A nanobody against archaeal ribosomal protein eS24

A leucine on a loop of eS24, an archaeal protein of the small ribosomal subunit, marks the site this nanobody covers. Next to it lie strands bearing charged side chains and a short helix. Every structure and binding outcome here is inferred by computation, and nothing has been measured.

Target: MELEIKENNDNPLLQRKEIKLVINHENDSTPKRNQVIRDLSEQLKAKKELIIIDHLKNKYGKTETQGYAKVYSNIEALKAIETKPSMARHANLASEPKQTKKPAEEKPKEEAK

Starting nanobody: EVQLVESGGGLVQPGGSLRLSCAASGVTSDDNVMGWFRQAPGKGREFVATHLRVNGYERTNYADSVKGRFTISRDNAGNSVYLQMNSLRAEDTAVYYCLFFIFLDPGGSRYRTYWGQGTQVTVSS

Structure prediction before any mutation:
Amino acid sequence: MELEIKENNDNPLLQRKEIKLVINHENDSTPKRNQVIRDLSEQLKAKKELIIIDHLKNKYGKTETQGYAKVYSNIEALKAIETKPSMARHANLASEPKQTKKPAEEKPKEEAK
Amino acid sequence: EVQLVESGGGLVQPGGSLRLSCAASGVTSDDNVMGWFRQAPGKGREFVATHLRVNGYERTNYADSVKGRFTISRDNAGNSVYLQMNSLRAEDTAVYYCLFFIFLDPGGSRYRTYWGQGTQVTVSS
């Protein structure tokens, strides 16, 4: 899989970076959330536990997935904003050793004006 | 419809103090973020301070350039935000904009932002 960051917007009010990404995958599987977290962690030099994948949406049902991620500056900023279920899901993903077959559930997204 | 009114700007000497106020009207959500940005002549808008009130948490954050000199606060109702500016320097000269934004979903993935019209702060001897 090849992950490309399309937008990296700093939001100092929420102490986070807001990331729009595209994943090109030539195999027949949709990228796993833990793999996306690892790749983002490497590209952004950010701790995995500070990365929240908001959603991944497969475009055209094939080789391209679009996503939105939030990368917090610290755990306190993350806890003030994120819901408890979201935090629990992402804590588990950040600690998982390699791969998971976790289905992605996505919410509708809108850019702030 | 949220509307913001800034006040408290003016001319002050270096080392002096000013207090900016921003009143929000039309607010219907207890979870919101208020803050201040500033824009010096010929520059882009720069973050100054934020006051977050979300999920029972209250958090503040400041740009490094103003830490220890500026303090952001809110009234008890949470509809007004204040910026106490102490030890003012010439480089603090700018138009200061109040910002208000609300979450459109839990976790704040989507939000709506409102800006005030700005108040001029000039620090000059």

Numbering runs sequentially along each chain, without an antibody scheme. The leucine is target L13, initially surrounded by binder F37, F47, T50, L99 and F101. The binder's CDR2 lies against the helix around target A80 and I81, while CDR3 reaches the strands. Each trial edits the best design so far, called the parent.

In trial 1, S109I/Y111I is predicted to strongly disfavor complex formation relative to the parent. In CDR3, S109 hydrogen-bonds to target D54 and K70, and Y111 to target N11 and E18. Isoleucine side chains can make none of these bonds, which may be why the variant finds no reliable placement, though the two edits cannot be separated.

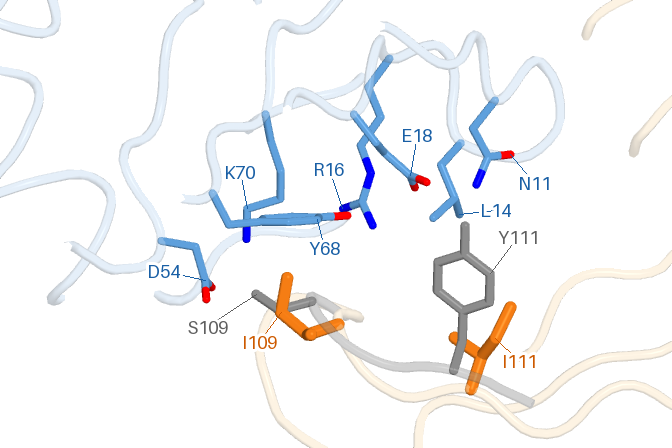
S109I/Y111I near target N11, E18, D54 and K70, with old side chains gray, new ones orange and target residues blue. Only one of the repeated predictions is pictured each time, with dashes for its possible hydrogen bonds; a bond that most other predictions lack is treated as absent in the text.

Trial 2, L99E, leaves the nanobody binding no differently in the prediction. Glutamate at this CDR3 position rests against target L13 as leucine does, presumably through its methylene groups, and binder V33 picks up contact with target L13 and L14. The parent stays.

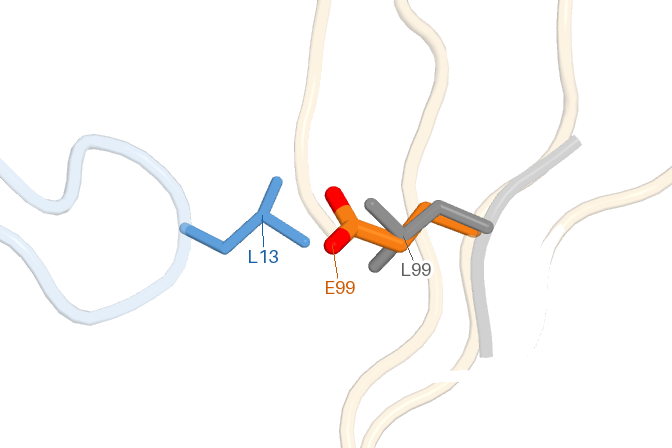
L99E beside target L13.

Trial 3, R59K/P106R, comes out as a predicted affinity loss. R59 in CDR2 hydrogen-bonds to target Q15 and lies along E76 and A80, whereas the shorter lysine only grazes Q15. CDR3 position 106 merely brushes target T83 either way. Binder N61 trades its Q15 contact for a bond to the target P12 backbone, and binder F47 and L52 lose their hold on L13 and I81, respectively. Losing arginine's reach is a plausible cause.

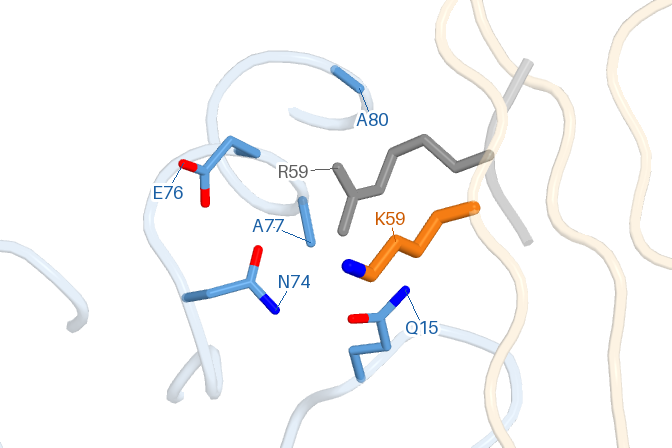
R59K near target Q15, E76 and A80.

For trial 4, the model suggests that N55R/L99E enhances recognition of the target. N55 in CDR2 hardly reaches target A80 and I81, but arginine hydrogen-bonds to the backbone of I81 and E82. Carbonyls at the end of a helix are natural partners for a guanidinium group. E99 still meets L13, and binder G107 loses a backbone bond to target K70. Since L99E alone is neutral, N55R probably supplies the gain. Both edits pass into the new parent.

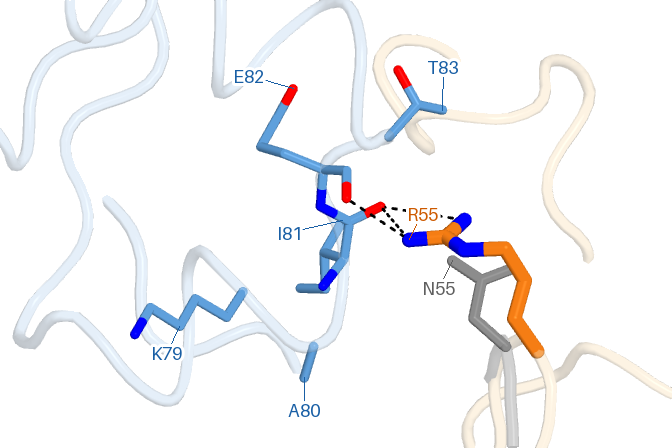
N55R beside target A80, I81 and E82.

The R55I/F103L variant of trial 5 is expected to bind far more weakly than the parent. Isoleucine cannot replace R55's bonds to the target backbone and makes no lasting contact. In CDR3, F103 bridges target L14 and I81, while the smaller leucine only skims I81. Binder S109 also loses its bond to K70, and new backbone bonds from G107 apparently do not compensate.

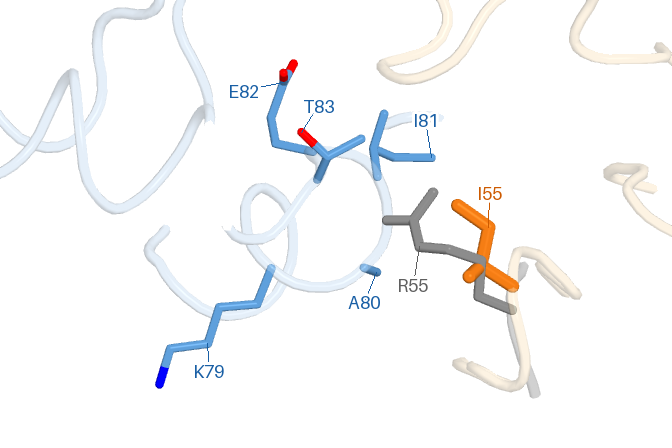
R55I near target I81 and E82.

With F101I in trial 6, predicted binding goes up. Isoleucine keeps this CDR3 position against target L13 and L14 and gives up the ring's contact with N11. A compact aliphatic side chain may fit the leucine pair more comfortably, although the contacts alone do not explain the gain. This variant becomes the parent.

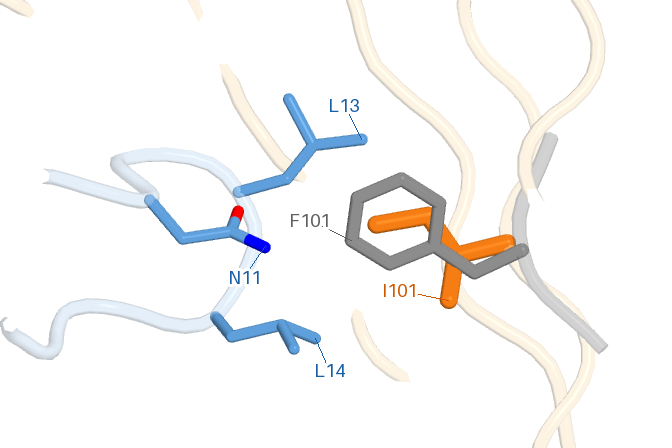
F101I beside target N11, L13 and L14.

In trial 7, G35T/F103Y appears in the model to work heavily against complex formation. No dependable binding arrangement emerges. G35 in CDR1 sits just within reach of target L13, so threonine may crowd that spot, while tyrosine brings a hydroxyl to the nonpolar contact with L14 and I81. Either could be responsible.

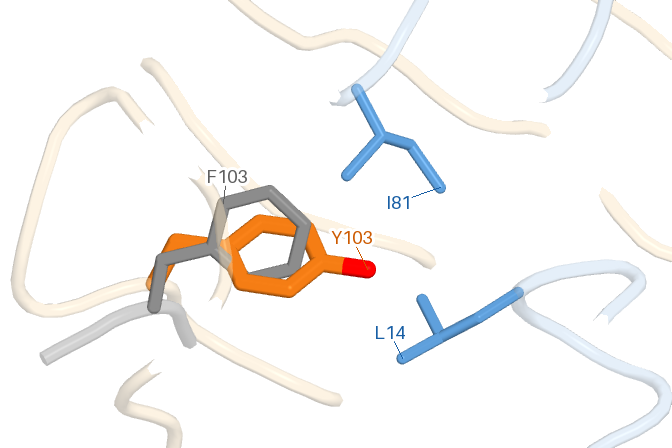
F103Y near target L14 and I81, with the variant laid onto the parent's pose.

Trial 8, E99L/I101K, makes no real difference to computed binding. Both positions still touch target L13, lysine presumably through its hydrocarbon stem. Position 101 loses L14, while binder L52 gains target A80. These positions seem able to accommodate a charged residue with a nonpolar stem. The parent keeps E99 and I101.

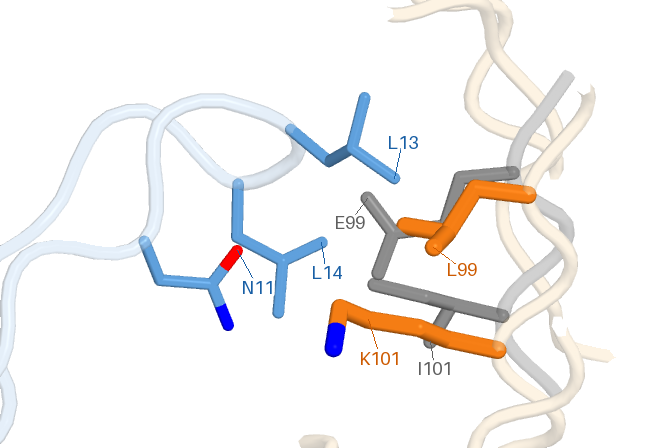
E99L/I101K near target N11, L13 and L14.

Trial 9, G35I/G107H, registers as a large predicted affinity loss. G107 in CDR3 lies close to target R16, K70, Y72 and the stretch from I81 to T83, leaving perhaps little room for histidine. Isoleucine likewise adds bulk near L13. The complex no longer settles into a credible pose, and either glycine could be the sensitive one.

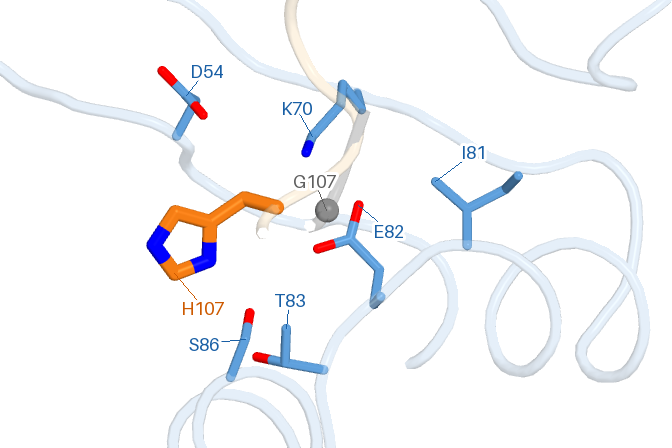
G107H among target K70, I81, E82 and T83.

In trial 10, the model suggests that V33M/F103L severely hinders recognition. V33 in CDR1 touches both target leucines, but methionine keeps only L14. L103 again fails to span L14 and I81. Binder T50 loses a bond to the L13 backbone, and S109 its bond to K70. Both variants carrying F103L fare badly, which points to the ring without isolating it.

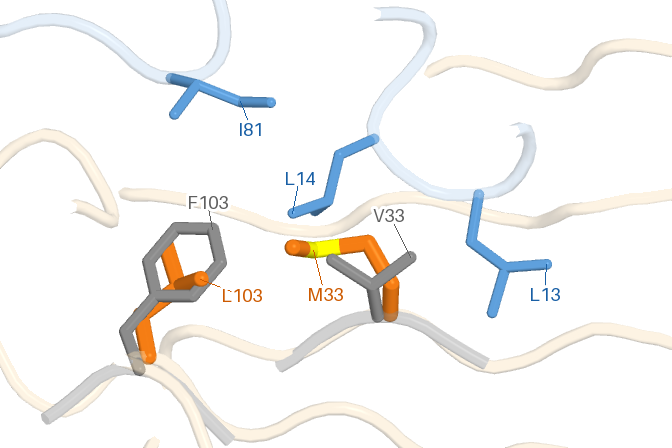
V33M/F103L near target L13, L14 and I81.

The Y111G variant of trial 11 is predicted to bind less strongly than the parent. Tyrosine hydrogen-bonds to target N11 and E18 and rests against L14 and E18. Glycine retains none of this, and binder I101 also slips off L14. This single edit shows that the tyrosine contributes, probably through both ring and hydroxyl.

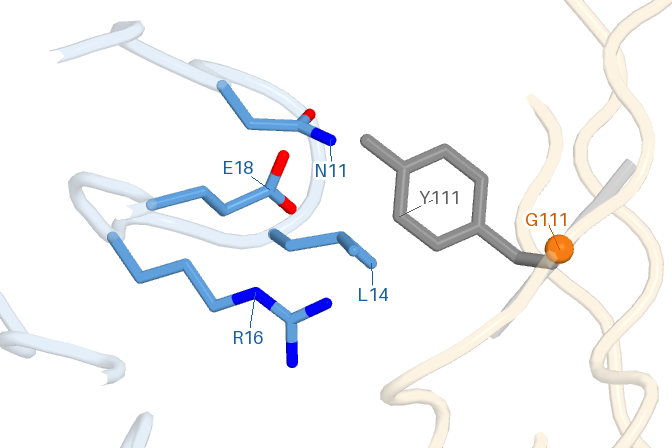
Y111G near target N11, L14 and E18.

With V33I/Y111R in trial 12, modelled binding drops sharply. I33 preserves valine's contacts with both leucines. R111 forms a salt bridge to target E18, but gives up the N11 bond and L14 contact and brings its positive charge close to target R16. That repulsion and the missing ring likely outweigh the salt bridge, though V33I may contribute.

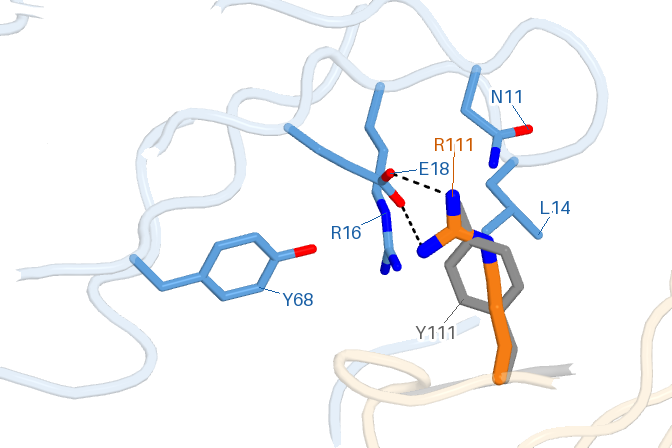
Y111R near target N11, R16 and E18.

In trial 13, R55Y/R59K is predicted to disfavor the complex. Tyrosine leans on target T83 in place of arginine's bonds to the I81 and E82 backbone. R59, which in this parent bonds to target N74 and lies along E76 and A77, becomes a lysine holding only E76. Binder Y57 gains target A80, but both arginines' hydrogen bonds are gone, a likely reason for the decline.

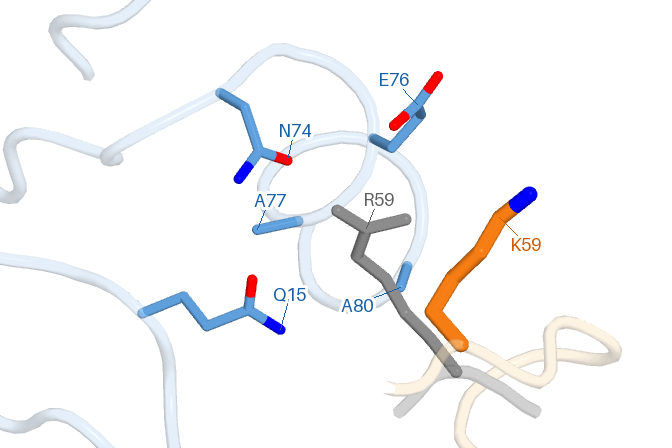
R59K near target N74, E76 and A77.

Trial 14, L52S/S109E, makes the nanobody a much poorer binder in the prediction. Serine at CDR2 position 52 largely vacates leucine's contact with target I81. E109 loses the bonds to D54 and K70 and presses its carboxylate toward that of D54. A hydroxyl can serve both an acidic and a basic neighbor, whereas glutamate should repel one. Both edits may cost something.

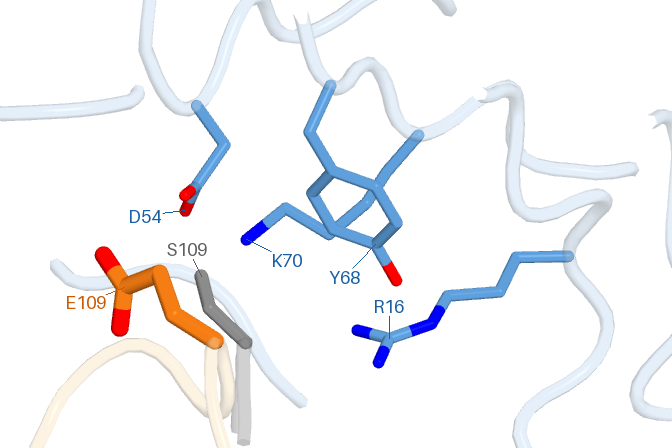
S109E beside target D54 and K70.

Trial 15, T50F/Y57Q, comes out as a predicted affinity gain. Both positions are in CDR2. Phenylalanine gives up T50's bond to the target L13 backbone but lies against both L13 and Q15. Position 57 has no persistent contact before or after. Binder V33, R59 and N61 lose contacts with target L14, N74 and Q15, respectively. The broader ring is the likelier source of the gain, though it is not tested alone. Both edits enter the parent.

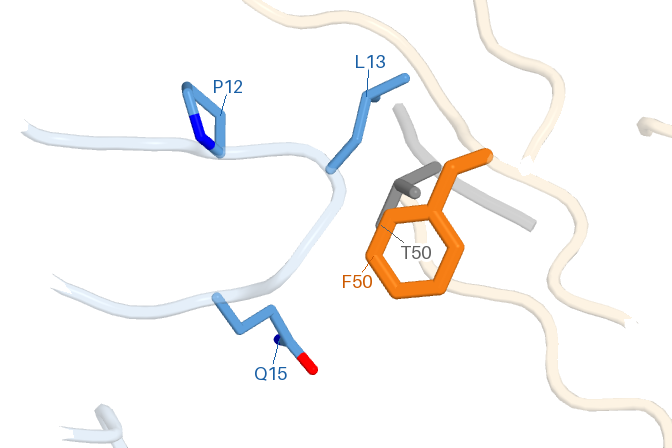
T50F beside target P12, L13 and Q15.

For trial 16, the model suggests that L52Y hinders recognition. Tyrosine keeps target I81, adds L13 and A80, and hydrogen-bonds to the backbone of L13 and L14. Yet binder F47 loses target P12, and R59 loses A77. The extra contacts do not explain the decline, but the larger ring may displace its neighbors. The parent keeps L52.

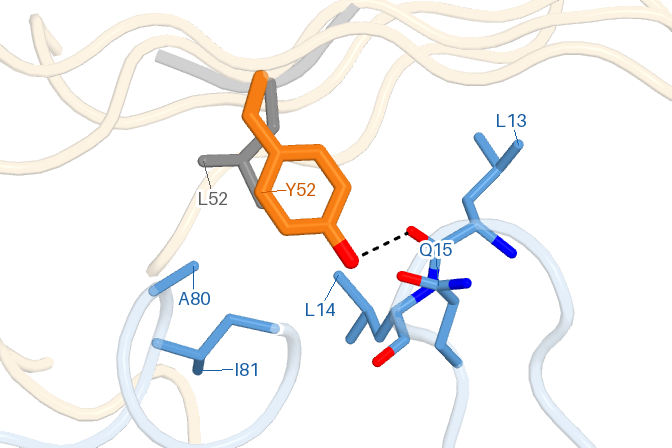
L52Y among target L13, L14, A80 and I81.

The best design overall is the trial 15 variant, carrying T50F/N55R/Y57Q/L99E/F101I. It is predicted to bind far better than the start, with a confidently modelled interface.

Final nanobody: EVQLVESGGGLVQPGGSLRLSCAASGVTSDDNVMGWFRQAPGKGREFVAFHLRVRGQERTNYADSVKGRFTISRDNAGNSVYLQMNSLRAEDTAVYYCEFIIFLDPGGSRYRTYWGQGTQVTVSS

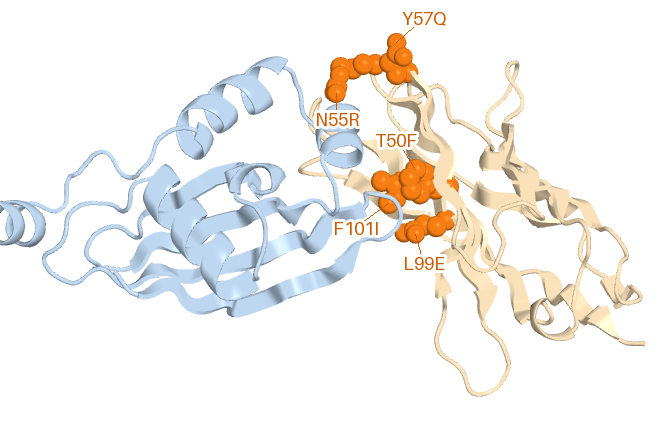
The final complex, with the target pale blue, the binder pale orange and side chains that differ from the start as orange spheres.

The predictions favor a mostly nonpolar cradle for target L13 and L14, built from binder V33, F37, F47, F50 and I101, with position 99 accepting leucine or glutamate. Binder F103 bridges L14 and I81, and leucine at 52 suits I81 better than tyrosine does. Around this core, they favor arginine at 55 for the backbone at the helix end, arginine at 59 for Q15 and the helix face, a small hydroxyl at 109 between D54 and K70, and tyrosine at 111 for N11 and E18.

The predictions argue against removing that tyrosine. More tentatively, since the evidence comes from paired edits, they discourage replacing F103 or either arginine, adding bulk at G35 or G107, and placing an acid beside target D54 or a base beside target R16.